# Side-chain replacements in a minibinder for a phosphate transport regulator

The target is a phosphate transport regulator from Bifidobacteriaceae, possibly a single domain of the full protein.

Target sequence: MARQKDTFYFEGFRRSADYACQAAKLLSEVMHDFNPGQLRERMDSMHAIEKSADEVRHDMMDELVTAFITPFDREDIDELGHVLDDVTDSIEGVLNRMYYDNVTDMRDDAVQMSDMVVRATESICELVNELPRFRHSKTLRELVFAINTIETDADHLFIESMRTLHTTCTDPLQVFAWHDVYRHLEQCSDDCERVANTIDSIVMKNS

The site is mostly helical. It combines nonpolar and aromatic side chains (Y100, F158, M162, P172, F176) with histidines (H166, H179) and charged groups (R97, D101, D180, R183). The 75-residue binder met it with helices 1 and 3 and an N-terminal loop.

Starting binder: QSLFGLSGSDQDWDVLFFSEMFDLILEKLKDGDIEGAEEYVKRAKRYADVSPDPEYAQALYDALLTRYERAKAAQ

Structure prediction before any mutation:
Amino acid sequence: MARQKDTFYFEGFRRSADYACQAAKLLSEVMHDFNPGQLRERMDSMHAIEKSADEVRHDMMDELVTAFITPFDREDIDELGHVLDDVTDSIEGVLNRMYYDNVTDMRDDAVQMSDMVVRATESICELVNELPRFRHSKTLRELVFAINTIETDADHLFIESMRTLHTTCTDPLQVFAWHDVYRHLEQCSDDCERVANTIDSIVMKNS
Amino acid sequence: QSLFGLSGSDQDWDVLFFSEMFDLILEKLKDGDIEGAEEYVKRAKRYADVSPDPEYAQALYDALLTRYERAKAAQ
Repeated sequence: MARQKDTFYFEGFRRSADYACQAAKLLSEVMHDFNPGQLRERMDSMHAIEKSADEVRHDMMDELVTAFITPFDREDIDELGHVLDDVTDSIEGVLNRMYYDNVTDMRDDAVQMSDMVVRATESICELVNELPRFRHSKTLRELVFAINTIETDADHLFIESMRTLHTTCTDPLQVFAWHDVYRHLEQCSDDCERVANTIDSIVMKNS
Repeated sequence: QSLFGLSGSDQDWDVLFFSEMFDLILEKLKDGDIEGAEEYVKRAKRYADVSPDPEYAQALYDALLTRYERAKAAQ
């Protein structure tokens, strides 16, 4: 009974992380085989993933309202659920921006950034799987470190991509579109870092 | 806040401004606040009207307006 209540929250986090990874993989798919004519259909698929992730978070928050026993502080459960949902939401945001901005060509550095988001969300899934056993996990700290390293590498690529865009592209429509898309790709890697740092903080508080 | 390694040219500042306006417009649309979104569109137009680089800023404003209409229709 008490063990099942703890399992509810950890399973909720696992499902939320899995939806973020599904979203990242869909975005990377879209960028690797880019077809602007398919963008509306891909947005519908992405939105279905976001809706499913939102439902997981909603169910966790509903349970949290009346819970007497939780695996760690209620504020930390709320925060972790929120930052996990932000990853999925930000990834959907990239695809939506590509549509609104009428992106018709793909840039290689955007494809690279999307692949970094896939790697970060895969590491988040592993990190969330280790969270229930953080006292005995030998890989949890390495996963936090790996996610932060991916974010640092993504930030470097983002800065280089922005400088190249603004210094070599003379079409204001292209600059505006790709500035917007790059910013939102960088937001995805920032969101992944926030998940890792939130988990690291929870572990530190409960050690 | 132009922390993306941008030179701070007028064109770079224009892109940053219009990017911020589009973010705020989308937040208002997500909330169902059409009047709020249109206030940011008007703010963007006023900015373009007084820009020292009117051809560049007007192109950005026209793009913003088209994006606003696409986003609004997609709601």

All structures and effects of replacements were computed, not measured. Each mutant was built from and compared with the working design, the best one up to that point. Replacements are always in the binder, and residues numbered above 75 always belong to the target.

## 1. F22Q

With F22Q in place, the target was predicted to be engaged far more weakly. In helix 1, F22 had rested against the target's R97 and Y100. Glutamine instead hydrogen-bonded to D101 and D180, and binder L16 lost touch with H179. The new bonds apparently could not repay the loss of a broad nonpolar surface.

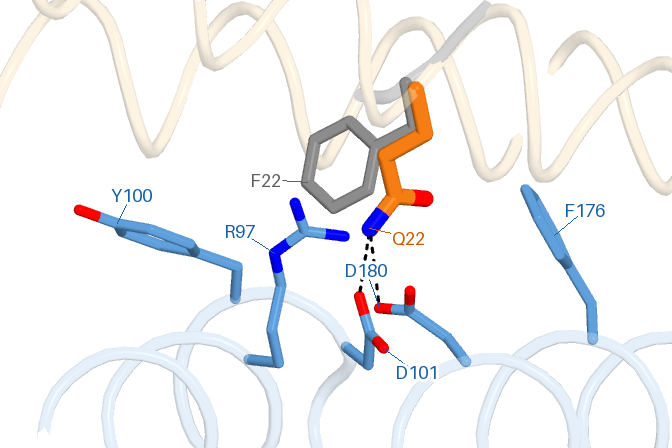
F22Q near R97, Y100, D101 and D180, with the old side chain gray, the new one orange and target residues blue. Each close-up shows one of several predicted models, with close polar atoms joined by dashes; the description keeps to bonds found in a majority of the models.

## 2. L60Q

Here's what L60Q did in the model: it sharply lowered affinity. The helix 3 leucine had sat against P172 and F176. Glutamine kept the F176 contact and hydrogen-bonded to the P172 backbone. Binder F22 traded R97 for F176, while the L16–H179 contact and K30–D89 salt bridge disappeared. An amide probably suits this greasy patch poorly, since burying it means stripping away water.

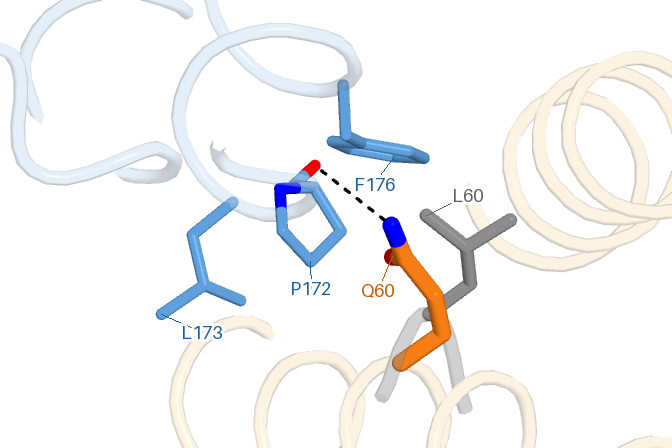
L60Q beside the target's P172, L173 and F176.

## 3. L6V, V15A and R70Y

As for L6V, V15A and R70Y, the binder ended up with much poorer predicted binding. Originally, L6 and V15 both touched H166, V15 also reached V175 and H179, and R70 hydrogen-bonded to the Y99 backbone. Shrinking nonpolar side chains while removing arginine's donor group could have loosened both areas, but the mutant could not be placed reliably and no single cause emerged.

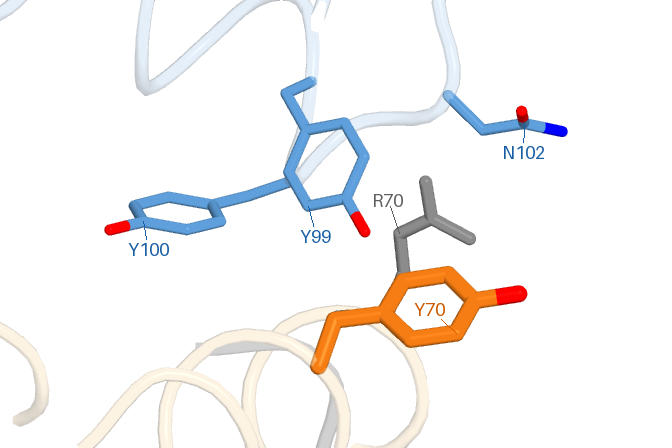
R70Y overlaid on the earlier design's pose, near Y99, Y100 and N102.

## 4. D12Q, L64Y and R67K

Introducing D12Q, L64Y and R67K greatly lowered predicted binding. Binder Q12 touched H166 without the aspartate's hydrogen bond, and Y64 met F176 as leucine had. K67 kept the D101 salt bridge and added one to D180. The binder's loop gained contact with R163, while L16 left H179. These contacts do not clearly explain the drop, and the extra salt bridge did not prevent it.

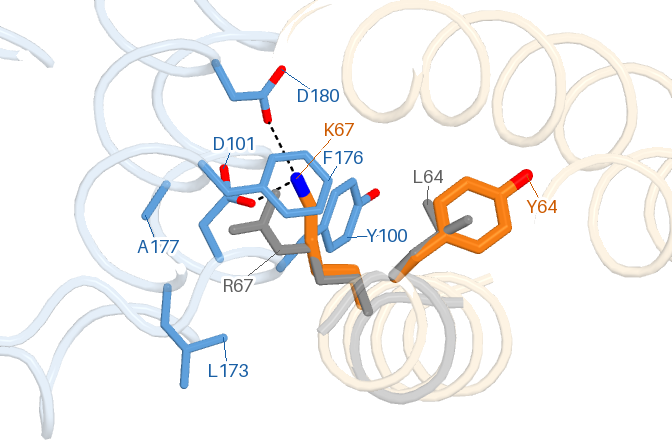
R67K and L64Y with the target's Y100, D101, F176 and D180.

## 5. L16I

Against the working design, L16I likely tied on binding. The helix 1 leucine had leaned on H179, whereas isoleucine only grazed it, and binder D23 gained a hydrogen bond to H184. Either leucine's nonpolar contact was worth little or the new bond offset its loss. L16 stayed.

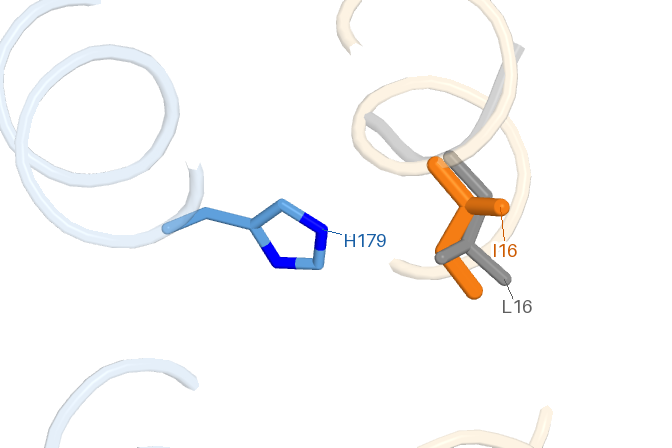
L16I next to the target's H179.

## 6. Y56F

The computed binding verdict for Y56F was much worse. Both rings lay against P172 from helix 3, and the deleted hydroxyl had no identified target partner. Elsewhere, binder S19 lost its hydrogen bond to R183 and R67 gained contact with Y100. A subtle shift in the pose may have been responsible, but the local contacts leave the drop unexplained.

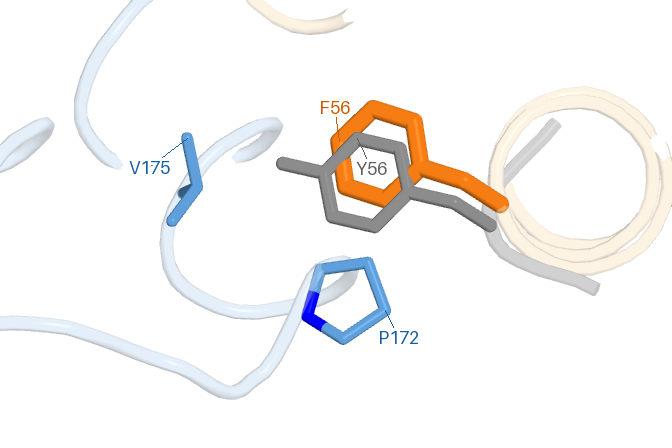
Y56F beside the target's P172 and V175.

## 7. L16Q

With L16Q in place, the model had the target engaged better. Glutamine kept leucine's contact with H179 and added a hydrogen bond to it. Binder L6 also reached R163, while S19 bonded to D180 and settled against R183. A histidine ring offers polar nitrogens, so an amide plausibly gets more from it than leucine or isoleucine can. This mutant became the working design.

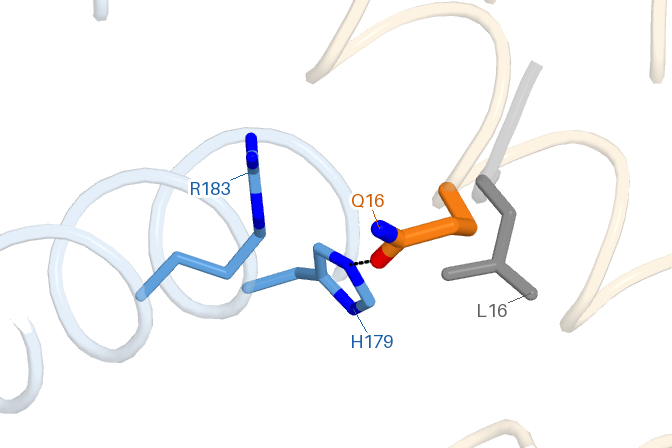
L16Q with the target's H179 and R183.

## 8. S19T, L26V and R67N

Together, S19T, L26V and R67N raised predicted affinity. In helix 1, T19 gave up serine's hydrogen bond to D180 but stayed bonded to R183 and nestled against F176, H179 and D180. Threonine's extra methyl group may help fill that space. V26 retained leucine's contacts with R97 and Y100.

In helix 3, N67 swapped the D101 salt bridge for a hydrogen bond and gave up arginine's reach to L173, F176 and A177. Binder F22, A63 and R70 gained contacts with F176, L173 and N102, respectively. No replacement can be credited alone, and all three were carried forward.

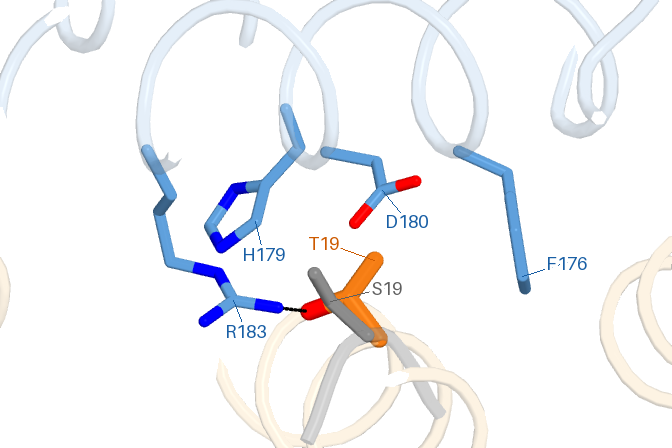
S19T among the target's F176, H179, D180 and R183.

## 9. S2E, V15T and Y56F

With S2E, V15T and Y56F, the binder ended up binding about as well as before in the model. Loop position 2 had no lasting target partner either way. T15, similar in shape to valine, still met H166, V175 and H179. F56 stayed on P172, although binder A63 lost L173. Given mutant 6, the cost of Y56F seems to depend on the surrounding sequence. None was kept.

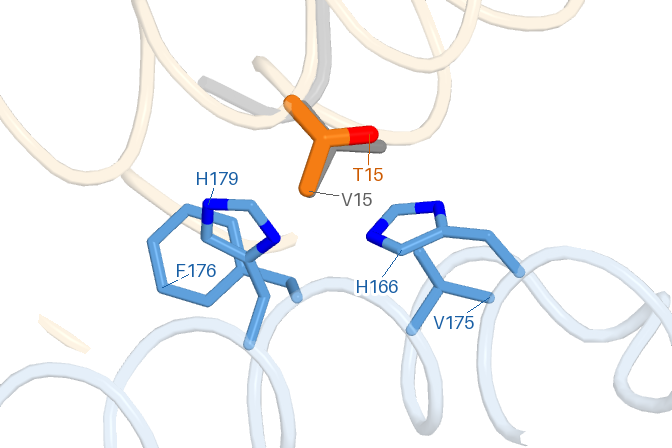
V15T near the target's H166, V175 and H179.

## 10. F4D, L64E and R70E

Introducing F4D, L64E and R70E cut predicted binding drastically. F4 had lain against F158, M162 and H179, L64 against F176, and R70 along Y99, Y100 and N102. No dependable complex emerged. Carboxylates are costly to bury on nonpolar surfaces, and glutamate cannot donate arginine's hydrogen bond to the Y99 backbone, so any of the three may have hurt.

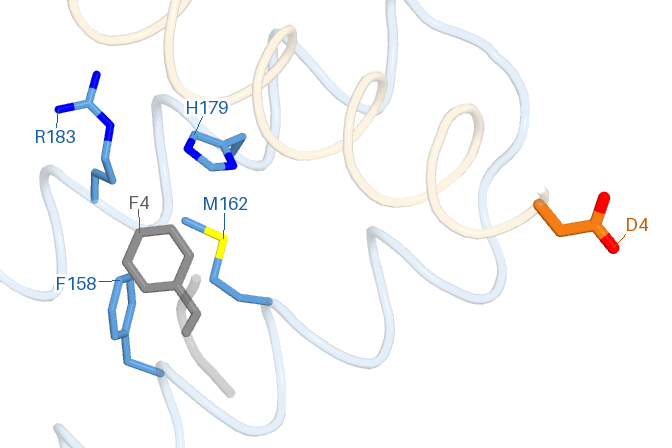
F4D overlaid on the earlier design's pose, near F158, M162 and H179.

## 11. F22V

Against the working design, F22V likely lost on binding. Phenylalanine had spanned R97, Y100 and F176, but valine reached only F176. The binder also lost the A63–L173 contact and Q75's hydrogen bond to Y100. Taken with F22Q, this suggests the position needs both size and nonpolar character.

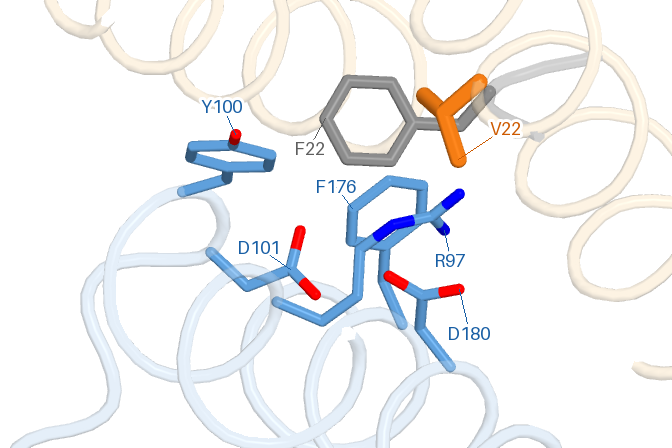
F22V with the target's R97, Y100 and F176.

## 12. D23Y, V26Q and K30H

The predicted verdict for D23Y, V26Q and K30H was far weaker binding. D23 had formed salt bridges with R97 and R183 and a hydrogen bond to H184, despite the like charge of nearby D180. V26 had touched R97 and Y100, while K30 only skimmed D89. Losing the charge between the arginines is a plausible cause, but the mutant's placement was too uncertain to tell.

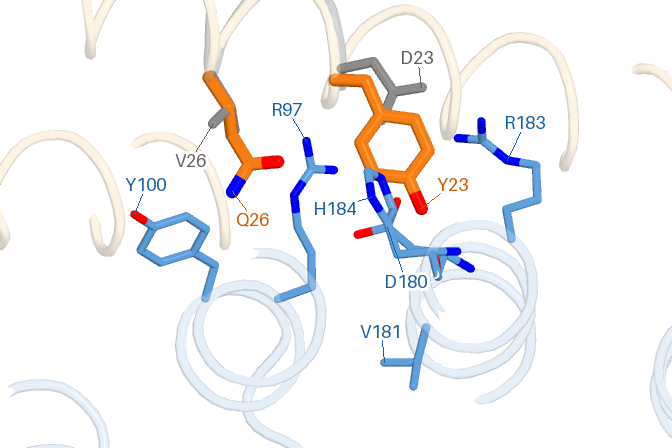
D23Y and V26Q overlaid on the earlier design's pose, near R97, Y100, R183 and H184.

## 13. T19L, K30N and N67H

With T19L, K30N and N67H in place, modelled engagement of the target fell steeply. L19 kept the contacts with F176, H179 and D180 but lost the hydrogen bonding to R183. N30 dropped lysine's marginal contact with D89, while H67 still bonded to D101 and reached F176. The G5–R163 and Q16–H179 hydrogen bonds and D12's close fit against H166 also went. The missing hydroxyl at 19 is a suspect, though it was not tested alone.

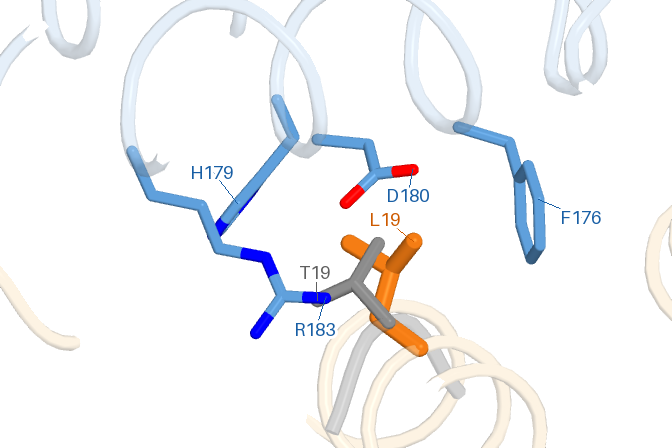
T19L among the target's F176, H179, D180 and R183.

## 14. A74V

A74V left predicted affinity essentially unchanged. At the end of helix 3, alanine had only brushed the target's R40, Y99 and Y100. Valine made fuller contact with the tyrosines, but added surface at this edge apparently bought little. A74 stayed.

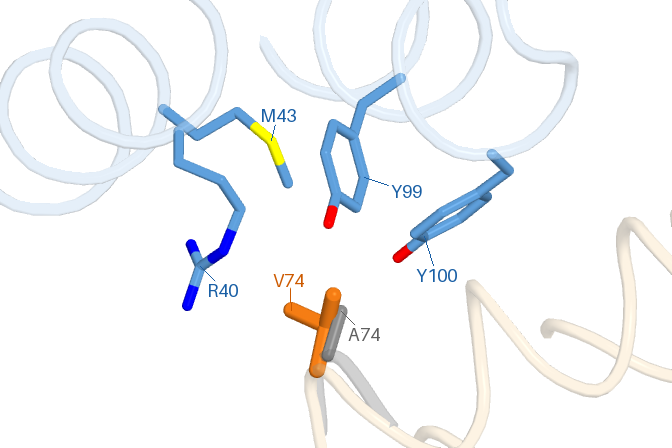
A74V near the target's R40, Y99 and Y100.

## 15. F4H, Y56E and A71P

As for F4H, Y56E and A71P, the binder ended up far worse in predicted binding. H4 made the ring facing F158 and M162 smaller and more polar, and E56 replaced the ring on P172 with a charge. Proline could have disrupted helix 3 where A71 met Y100. With no trustworthy model of the complex, these remain possibilities.

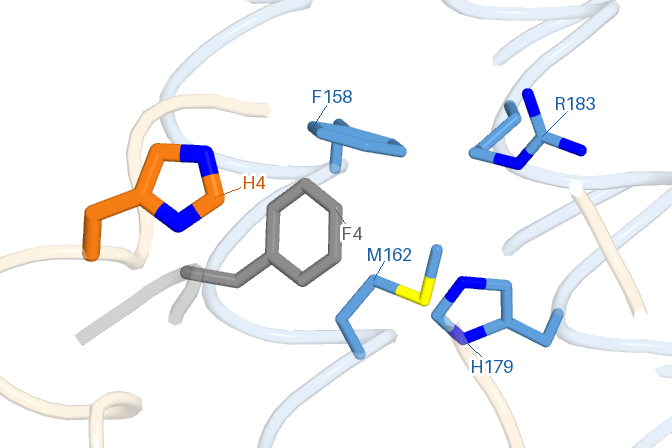
F4H overlaid on the earlier design's pose, near F158, M162 and H179.

## 16. L6F, Q16A and F22H

Introducing L6F, Q16A and F22H lowered computed binding substantially. F6 met H179 in place of leucine's R163 and H166, and A16 could not hydrogen-bond to H179. H22 kept Y100 and F176 and bonded to D101, but lost R97. The G5–R163, A63–L173 and Q75–Y100 contacts also vanished. The blame cannot be divided, but the result fits the apparent preferences for glutamine at 16 and phenylalanine at 22.

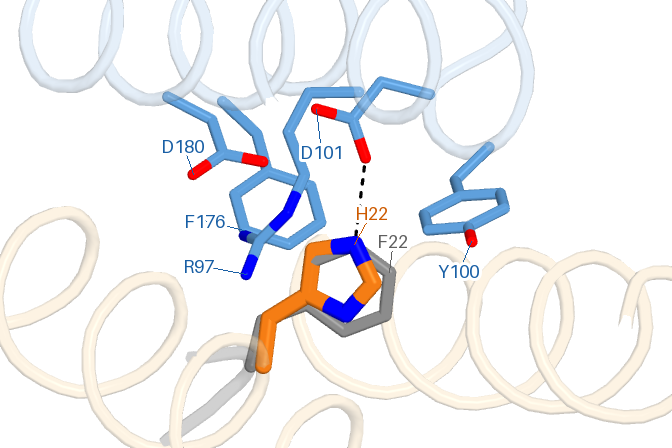
F22H with the target's R97, Y100, D101 and F176.

## 17. F4Y, E20L and D23N

Against the working design, F4Y, E20L and D23N likely lost on binding by a wide margin. Y4 added a hydroxyl to the ring facing F158 and M162, L20 replaced a glutamate that hardly reached R183, and N23 removed the charge paired with R97 and R183. The mutant could not be positioned convincingly. Even shape-preserving replacements at 4 or 23 may be costly, though neither was isolated.

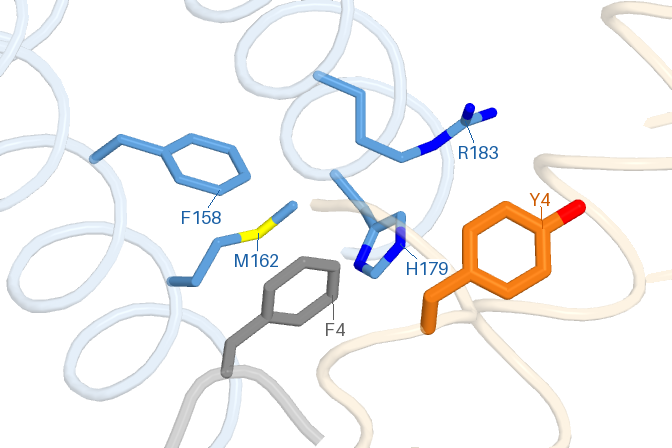
F4Y overlaid on the earlier design's pose, near F158, M162 and H179.

## What this target wants from a binder

The best design was mutant 8, carrying L16Q, S19T, L26V and R67N. It had a confidently modelled interface and was predicted to bind far better than the starting binder.

Final binder: QSLFGLSGSDQDWDVQFFTEMFDLIVEKLKDGDIEGAEEYVKRAKRYADVSPDPEYAQALYDALLTNYERAKAAQ

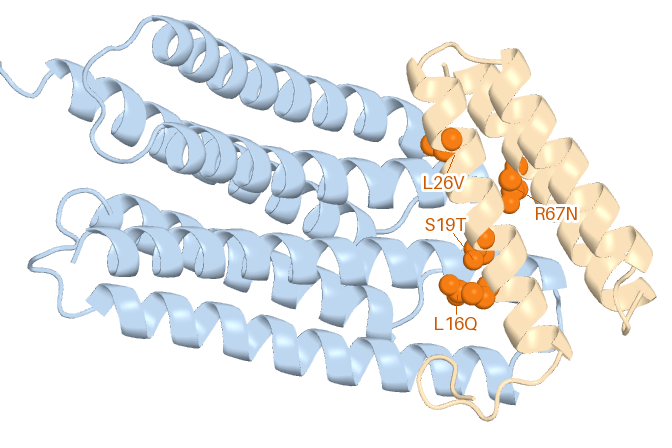
The whole final complex, with the target pale blue, the binder pale orange and side chains that differ from the start as orange spheres.

The predictions favor a nonpolar center around the target's F176, supplied by binder F18, F22, L60, A63 and L64. Single replacements support a large hydrophobic ring at 22, reaching R97 and Y100, and a nonpolar side chain at 60, against P172. They also favor glutamine at 16 to hydrogen-bond with H179. Tyrosine is the safer choice at 56, although phenylalanine was tolerated in one combination.

Evidence from combined replacements is less specific. It favors phenylalanine at 4 against F158 and M162, a small hydroxyl-bearing residue at 19 for R183, and aspartate at 23 between R97 and R183. It also supports valine at 26, asparagine at 67 for D101, and arginine at 70 for the Y99 backbone. Positions 2 and 74 appear more forgiving.

The predictions argue against shrinking F22, putting polar or charged groups on the nonpolar patches, or neutralizing D23. New hydrogen bonds looked useful where existing packing survived, as at 16, and a poor trade where they displaced it, as at 22 and 60.